The target was NrdH-redoxin from Bacillales.

Target sequence: MSSSKKIVLWSRKGCQACQELKAFLAEKGYSYENVDVEGRDYLRDILELKYGVRHVPVVEIGSHGIYEGITDSDFARIERLLSGSERSGGES

Starting nanobody (VHH), numbered sequentially along its chain: QLQLVESGGGLVQAGGSLRLSCTASGSVYRMGWFRQGPGKEREFVAYILVTVGIKYYADSVKGRFTISRDNAKNTLYLQMNSLKSEDTAVYYCAAETYGGHDYEVWGKGTRVTVSS

A model of the two together, with the target as the first chain:
Amino acid sequence: MSSSKKIVLWSRKGCQACQELKAFLAEKGYSYENVDVEGRDYLRDILELKYGVRHVPVVEIGSHGIYEGITDSDFARIERLLSGSERSGGES
Amino acid sequence: QLQLVESGGGLVQAGGSLRLSCTASGSVYRMGWFRQGPGKEREFVAYILVTVGIKYYADSVKGRFTISRDNAKNTLYLQMNSLKSEDTAVYYCAAETYGGHDYEVWGKGTRVTVSS
Repeated sequence: MSSSKKIVLWSRKGCQACQELKAFLAEKGYSYENVDVEGRDYLRDILELKYGVRHVPVVEIGSHGIYEGITDSDFARIERLLSGSERSGGES
Repeated sequence: QLQLVESGGGLVQAGGSLRLSCTASGSVYRMGWFRQGPGKEREFVAYILVTVGIKYYADSVKGRFTISRDNAKNTLYLQMNSLKSEDTAVYYCAAETYGGHDYEVWGKGTRVTVSS
């Protein structure tokens, strides 16, 4: 089982792409930690500092302290990472 | 009721180091350090998503400060190196319990004074 991957979804209310990602994750049975950026500019500042974007959704996927951020709603890449056939790239 | 207790503040010379601690009395979802300098608004310093261990830093402290957590002690740390006079502030620990979307609980703060 590849359920050891952890998922963080940065989202806001009224975001259609955020809703689509939540529905996809729920349909596939994946649990995720939701970070609601609504009304909290410091959360958008964090995204900008790490990924260069202030928009949502942003998905972080990984395990064992190594996470990859997906900022462009690339569902195919998200699916590949969640299928368990790839490890997240990056540094701890 | 979640409670946060900070410690580790004090007076230090510029270029010195301090380590702040924040012990939480219960389960936490997200934790962070914020600070408020004299006459300024409270600002973000460092942040951690507890369940996944991802860390974030304000540009002003990146490379000098390190946030970390000891899960067994339910304690958040902020290692502050190469301290500057502009780091002088009251430092606050903040945390959110499961189910919340904002920082729900703030500690009382611990004062850091950096002298030249």

Every structure and outcome here was predicted by computation, and no binding was measured.

The nanobody mutations R30M/K55T seemed to leave predicted affinity about where it was. They removed positive charges from CDR1 and CDR2, the first two binding loops. Neither version could be placed reliably on the target, so there were no trustworthy contacts to compare. The starting design remained the parent sequence, the best so far and the basis for the next candidate.

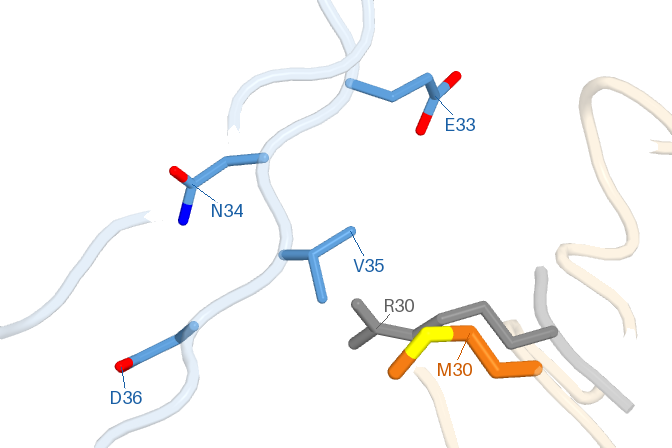
Binder mutation R30M is shown with the old side chain in gray, the new one in orange, and target residues E33, N34, V35 and D36 in blue. In every panel, a dashed line is a polar contact in that particular model; the text goes by what most predictions agree on, which may be fewer bonds.

My read on K55Q/Y56H was a probable loss in predicted affinity. At the end of CDR2, lysine became neutral glutamine and tyrosine became the smaller histidine. The binding position stayed uncertain, leaving the loss unexplained, and the mutations were dropped.

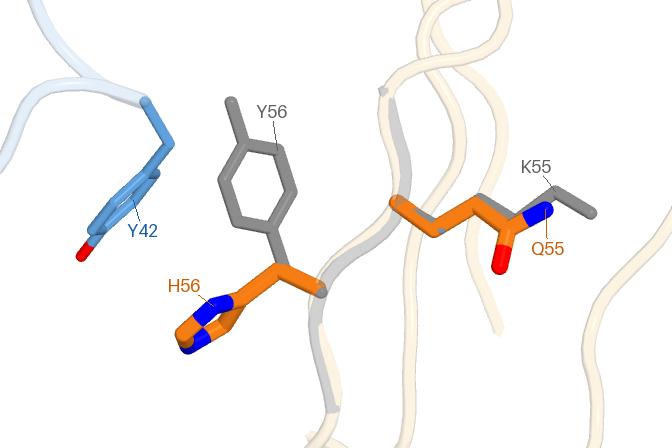
K55Q/Y56H is shown with target Y42, the old binder overlaid on the new pose.

As for I54R/D102N/E104D, the nanobody ended up binding worse in the model. CDR2 gained a positive charge, while the third loop, CDR3, had one acid neutralized and another shortened. With no reliable complex and three simultaneous changes, none could be blamed individually, and the parent sequence stood.

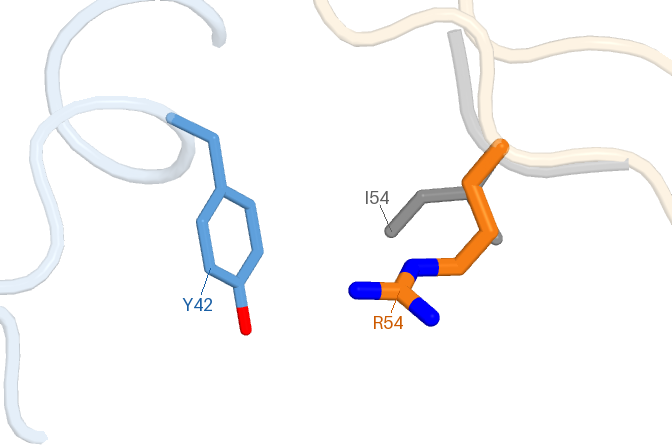
I54R is shown with target Y42, the old binder overlaid on the new pose.

V52F/Y103F seemed to diminish computed affinity and was set aside. It put a bulky ring in CDR2 and took a hydroxyl from CDR3. Added hydrophobic surface generally helps when it meets a matching patch, but no dependable arrangement emerged to show one.

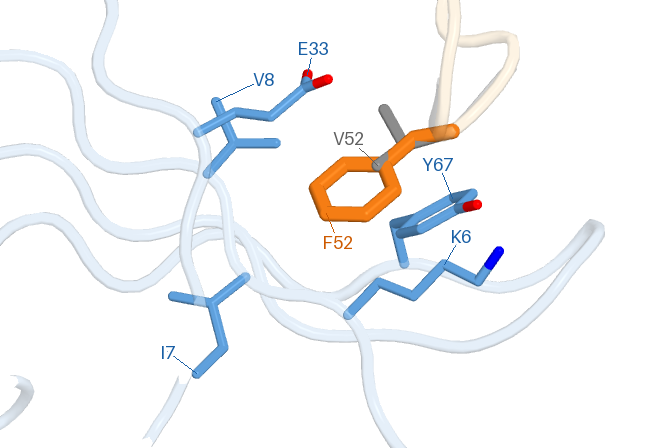
V52F appears with target K6, I7, V8, E33 and Y67.

I read R30K/Y56W/Y103R as a likely loss in modelled affinity. It kept the charge at binder position 30, enlarged the ring at 56 and replaced a CDR3 aromatic with a cation. The nanobody still had no settled site, and nothing was carried forward.

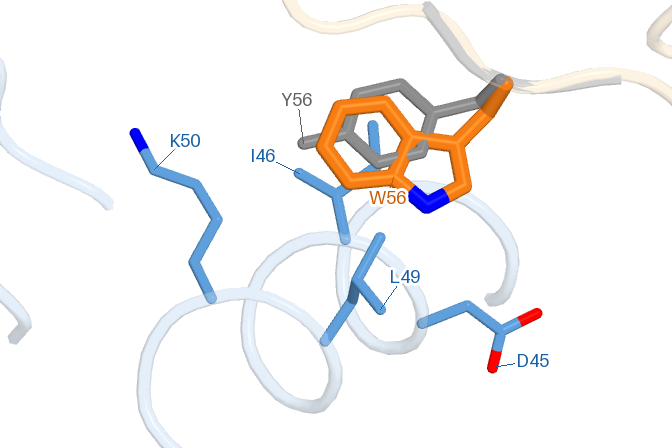
Y56W appears with target D45, I46, L49 and K50, the old binder superimposed on the new pose.

With Y47R/Y56M/H101Y, predicted binding ended up weaker than for the parent sequence. The tyrosines flanking CDR2 became flexible side chains, and CDR3 gained a tyrosine. Losing those flat rings may have cost packing surface, although the structures were too uncertain to confirm it.

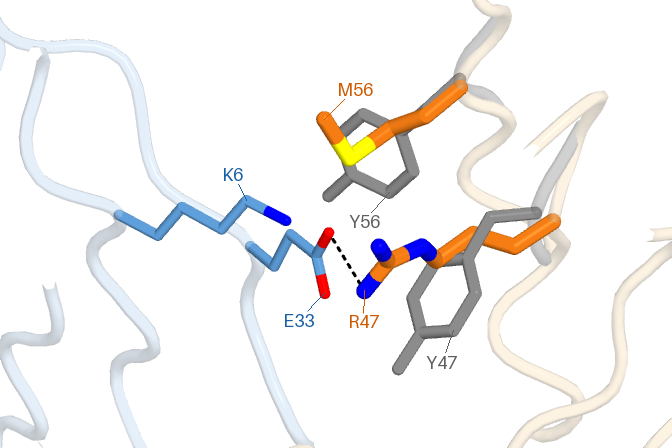
Y47R and Y56M appear with target K6 and E33, the old binder superimposed on the new pose.

Y29F/Y47W appeared to lower predicted affinity and was discarded. Both binder positions stayed aromatic, but each lost its hydroxyl and position 47 grew larger. Even these conservative changes carried a cost, for which there were no credible contacts to consult.

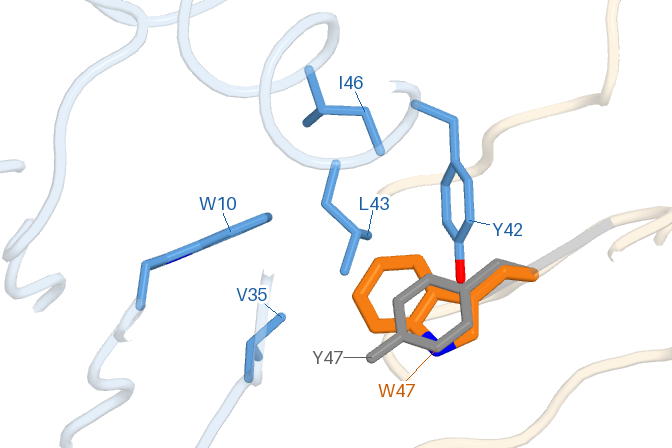
Y47W is drawn with target W10, V35, Y42, L43 and I46, the old binder laid over the new pose.

My reading of Y56F/Y103K was that computed affinity probably fell. Binder position 56 lost only its hydroxyl, while 103 traded a ring for a positive charge. Placement remained unresolved and either mutation could have been responsible, so the result said little about the hydroxyl itself. Neither was kept.

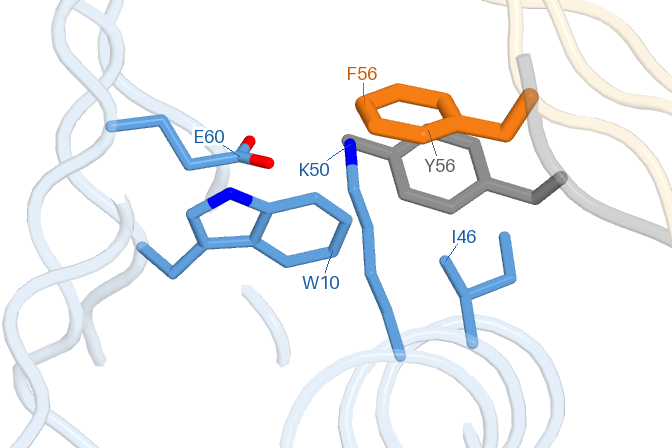
Y56F is drawn with target W10, I46, K50 and E60.

As for R30Y/T51R/H101S, the candidate was predicted to bind worse than the parent sequence. It effectively moved an arginine from CDR1 to CDR2, left a tyrosine behind and shrank a CDR3 side chain. Redistributing charge this way produced no well-defined complex.

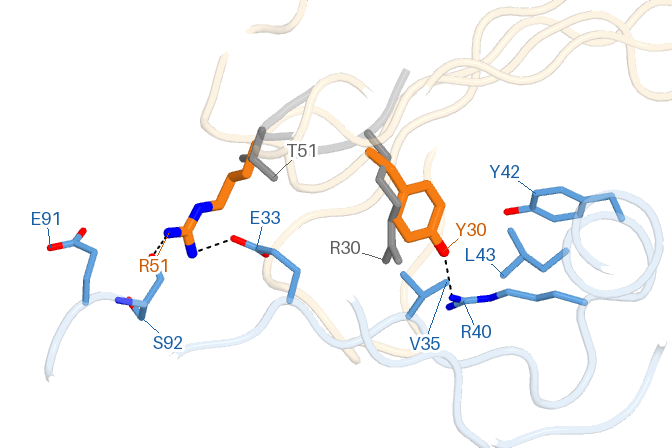
R30Y and T51R are shown with target residues including E33, V35, R40, Y42 and L43.

T51E/Y56V seemed to weaken modelled affinity and was not retained. CDR2 gained an acid, and the tyrosine following it became a short, branched valine. Both charges had now fared poorly at binder position 51, but always alongside other mutations and without a reliable geometry to explain why.

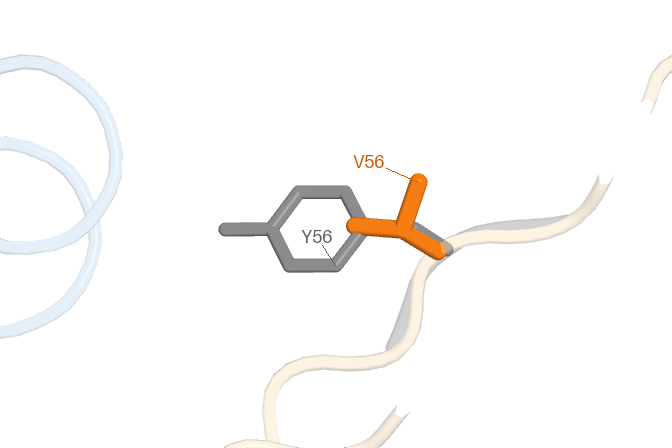
Y56V is shown with the old binder overlaid on the new pose and no target residue near enough to draw.

My read on Y47Q/T51S/V52G was a probable drop in predicted affinity. All three side chains, in and beside CDR2, became smaller, and glycine may have loosened the loop. That remained conjecture, since the nanobody's position was still undetermined. The parent sequence was unchanged.

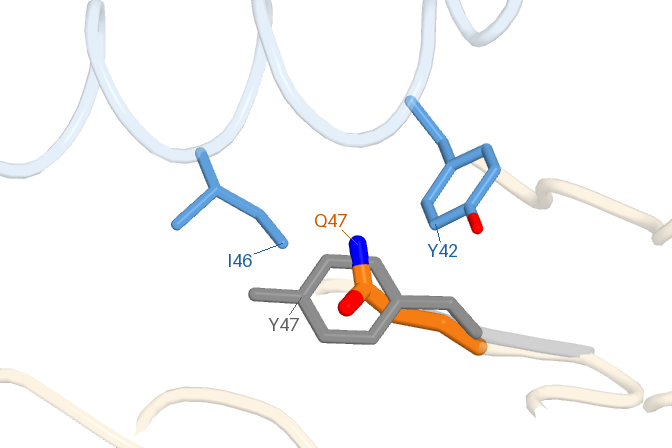
Y47Q is shown with target Y42 and I46, the old binder laid over the new pose.

With R30Y/Y47F/Y56E, the nanobody came out binding worse in the prediction. The mutations made it more negative, removed the hydroxyl at 47 and exchanged the ring at 56 for an acid. Again no firm contacts accounted for the result, and the starting design stayed in place.

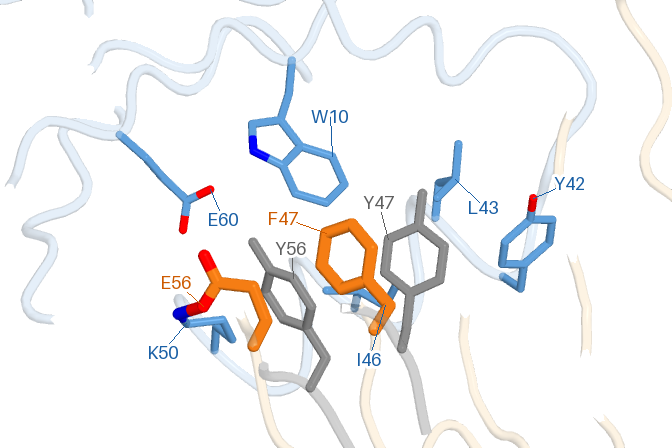
Y47F and Y56E appear with target W10, Y42, L43, I46, K50 and E60.

Y29K/D102N/E104D seemed to enhance predicted affinity greatly, and the nanobody now took up a well-defined position. In CDR3, D104 formed a salt bridge with R40, on a target loop, and both hydrogen-bonded to and rested against Y42, on a target helix. Binder N102 was linked to target R40 by a backbone hydrogen bond, while K29 in CDR1 had no consistent partner.

Aspartate is shorter than glutamate and may have held its charge at a better distance from those target residues. Yet D102N/E104D had also been part of an unsuccessful candidate, with I54R in place of Y29K, so the pair could not simply take the credit. Y29K may have helped indirectly. All three mutations entered the new parent sequence.

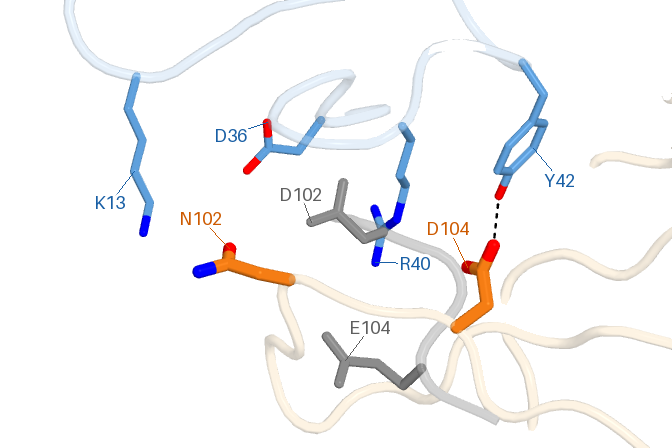
D102N and E104D appear with target K13, D36, R40 and Y42, the old binder superimposed on the new pose.

I read L49R/I54L as a large loss in predicted affinity. In the parent sequence, binder L49 had nestled against V8 and V35 on the target's strands, and binder I54 against target E60 and Y67. The candidate no longer docked convincingly and was dropped. Forcing a charged arginine against hydrophobic valines was a plausible cause, although the altered branching at 54 could have contributed.

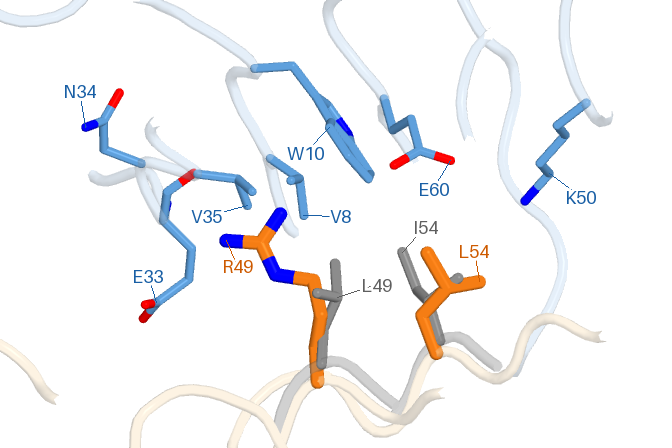
L49R/I54L is drawn with target residues including V8, W10, V35 and E60, the candidate overlaid on the parent sequence's pose.

As for Y56R/D104K, the nanobody ended up binding far worse in the model. Binder Y56 had lain against target W10, I46, K50 and E60 and hydrogen-bonded to that glutamate, a mixed surface suited to a ring with a polar tip. Arginine would have brought positive charge near target K50. Likewise, lysine at binder position 104 would have faced target R40 with a like charge, sacrificing the salt bridge and probably the hydrogen bond to target Y42. Either change could explain why the defined binding arrangement disappeared, and neither was kept.

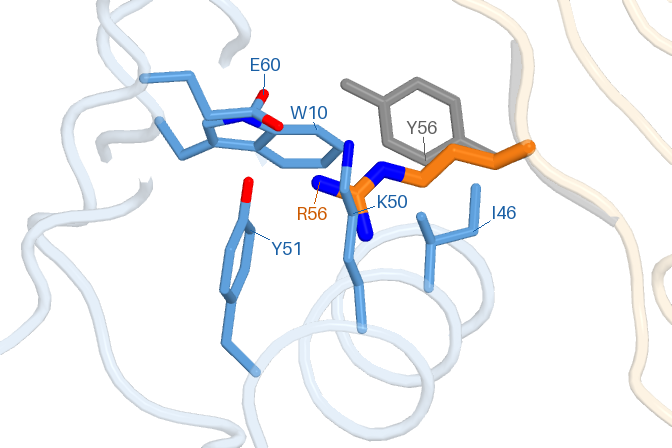
Y56R is drawn with target W10, I46, K50, Y51 and E60, the candidate overlaid on the parent sequence's pose.

I54R/H101D appeared to raise computed affinity by a large margin and gave the next parent sequence. Isoleucine had merely touched target E60 and Y67, whereas arginine kept the contact with Y67 and formed a salt bridge with E60, despite sitting near the target's positive K50. Its long hydrocarbon stem and charged tip plausibly served both partners. Nearby, binder V52 exchanged its packing against target K6 and V8 for a backbone hydrogen bond to K6, and binder Y56 stopped leaning on target K50.

Binder D101 made no lasting contact, so R54 offered the more visible explanation, though the mutations were not separated. I54R had also appeared in an earlier losing candidate, which lacked Y29K and H101D, suggesting that its value depended on the surrounding sequence.

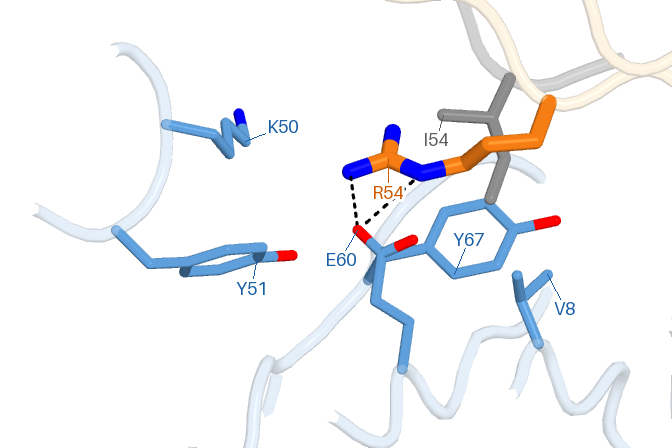
I54R is shown with target V8, K50, Y51, E60 and Y67.

My read on V50I/G100P was a probable gain in predicted affinity, and both mutations were kept. Neither binder position touched the target consistently before or after, and the backbone hydrogen bond between binder N102 and target R40 was lost, so the contacts did not explain the gain. Proline may have stiffened CDR3, or isoleucine improved packing within the nanobody around CDR2.

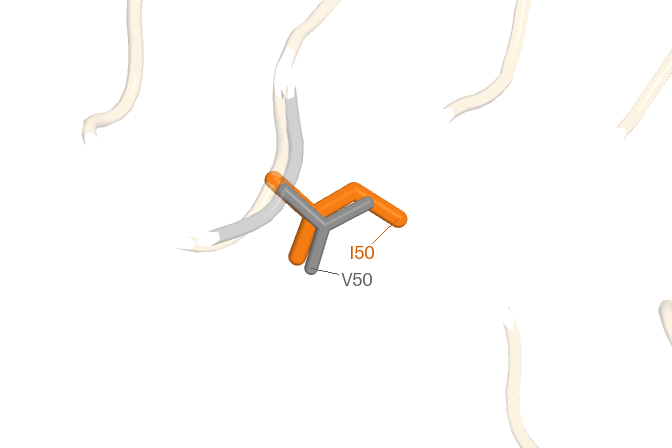
V50I is shown with no target residue close enough to draw.

That candidate was the best overall. It carried Y29K/V50I/I54R/G100P/H101D/D102N/E104D, had a confidently modelled interface and was predicted to bind far better than the start.

Final sequence: QLQLVESGGGLVQAGGSLRLSCTASGSVKRMGWFRQGPGKEREFVAYILITVGRKYYADSVKGRFTISRDNAKNTLYLQMNSLKSEDTAVYYCAAETYGPDNYDVWGKGTRVTVSS

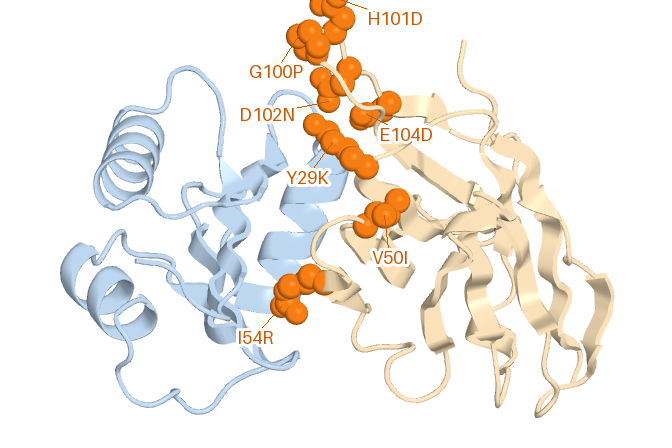
The whole complex is shown with the target in pale blue, the binder in pale orange and side chains that differ from the start as orange spheres.

The predictions favored a hydrophobic and aromatic center bordered by complementary charges. Against the target's helices, binder F34 and W106 met Y42, binder Y47 covered Y42, L43 and I46, and binder F44 met I46 and L49. Binder L49 supplied an aliphatic side chain for target V8 and V35, while binder Y56 offered a ring to target W10 and I46 and a hydrogen bond to target E60.

Around that center, the favored design placed acids at binder positions 96 and 104 to pair with target R40, with the aspartate at 104 also hydrogen-bonding to target Y42. Long, positive side chains suited the target's acids. Binder R54 paired with target E60, lay against Y67 and hydrogen-bonded to Y51, while binder R30 paired with target E33, touched V35 and hydrogen-bonded to the N34 backbone. Binder F34, F44, E96 and W106 were never varied, so their roles rested on the modelled structure alone. Binder K29, I50, P100 and D101 arrived with predicted gains and seemed worth keeping despite lacking steady contacts.

The predictions argued most strongly against positive charge at binder positions 49, 56 and 104, and every candidate that replaced binder Y47, Y56 or Y103 fared worse, although none of these changes was tested alone. Further positive charge near target K50 also looked risky, since binder R54 and K62 already sat close to it.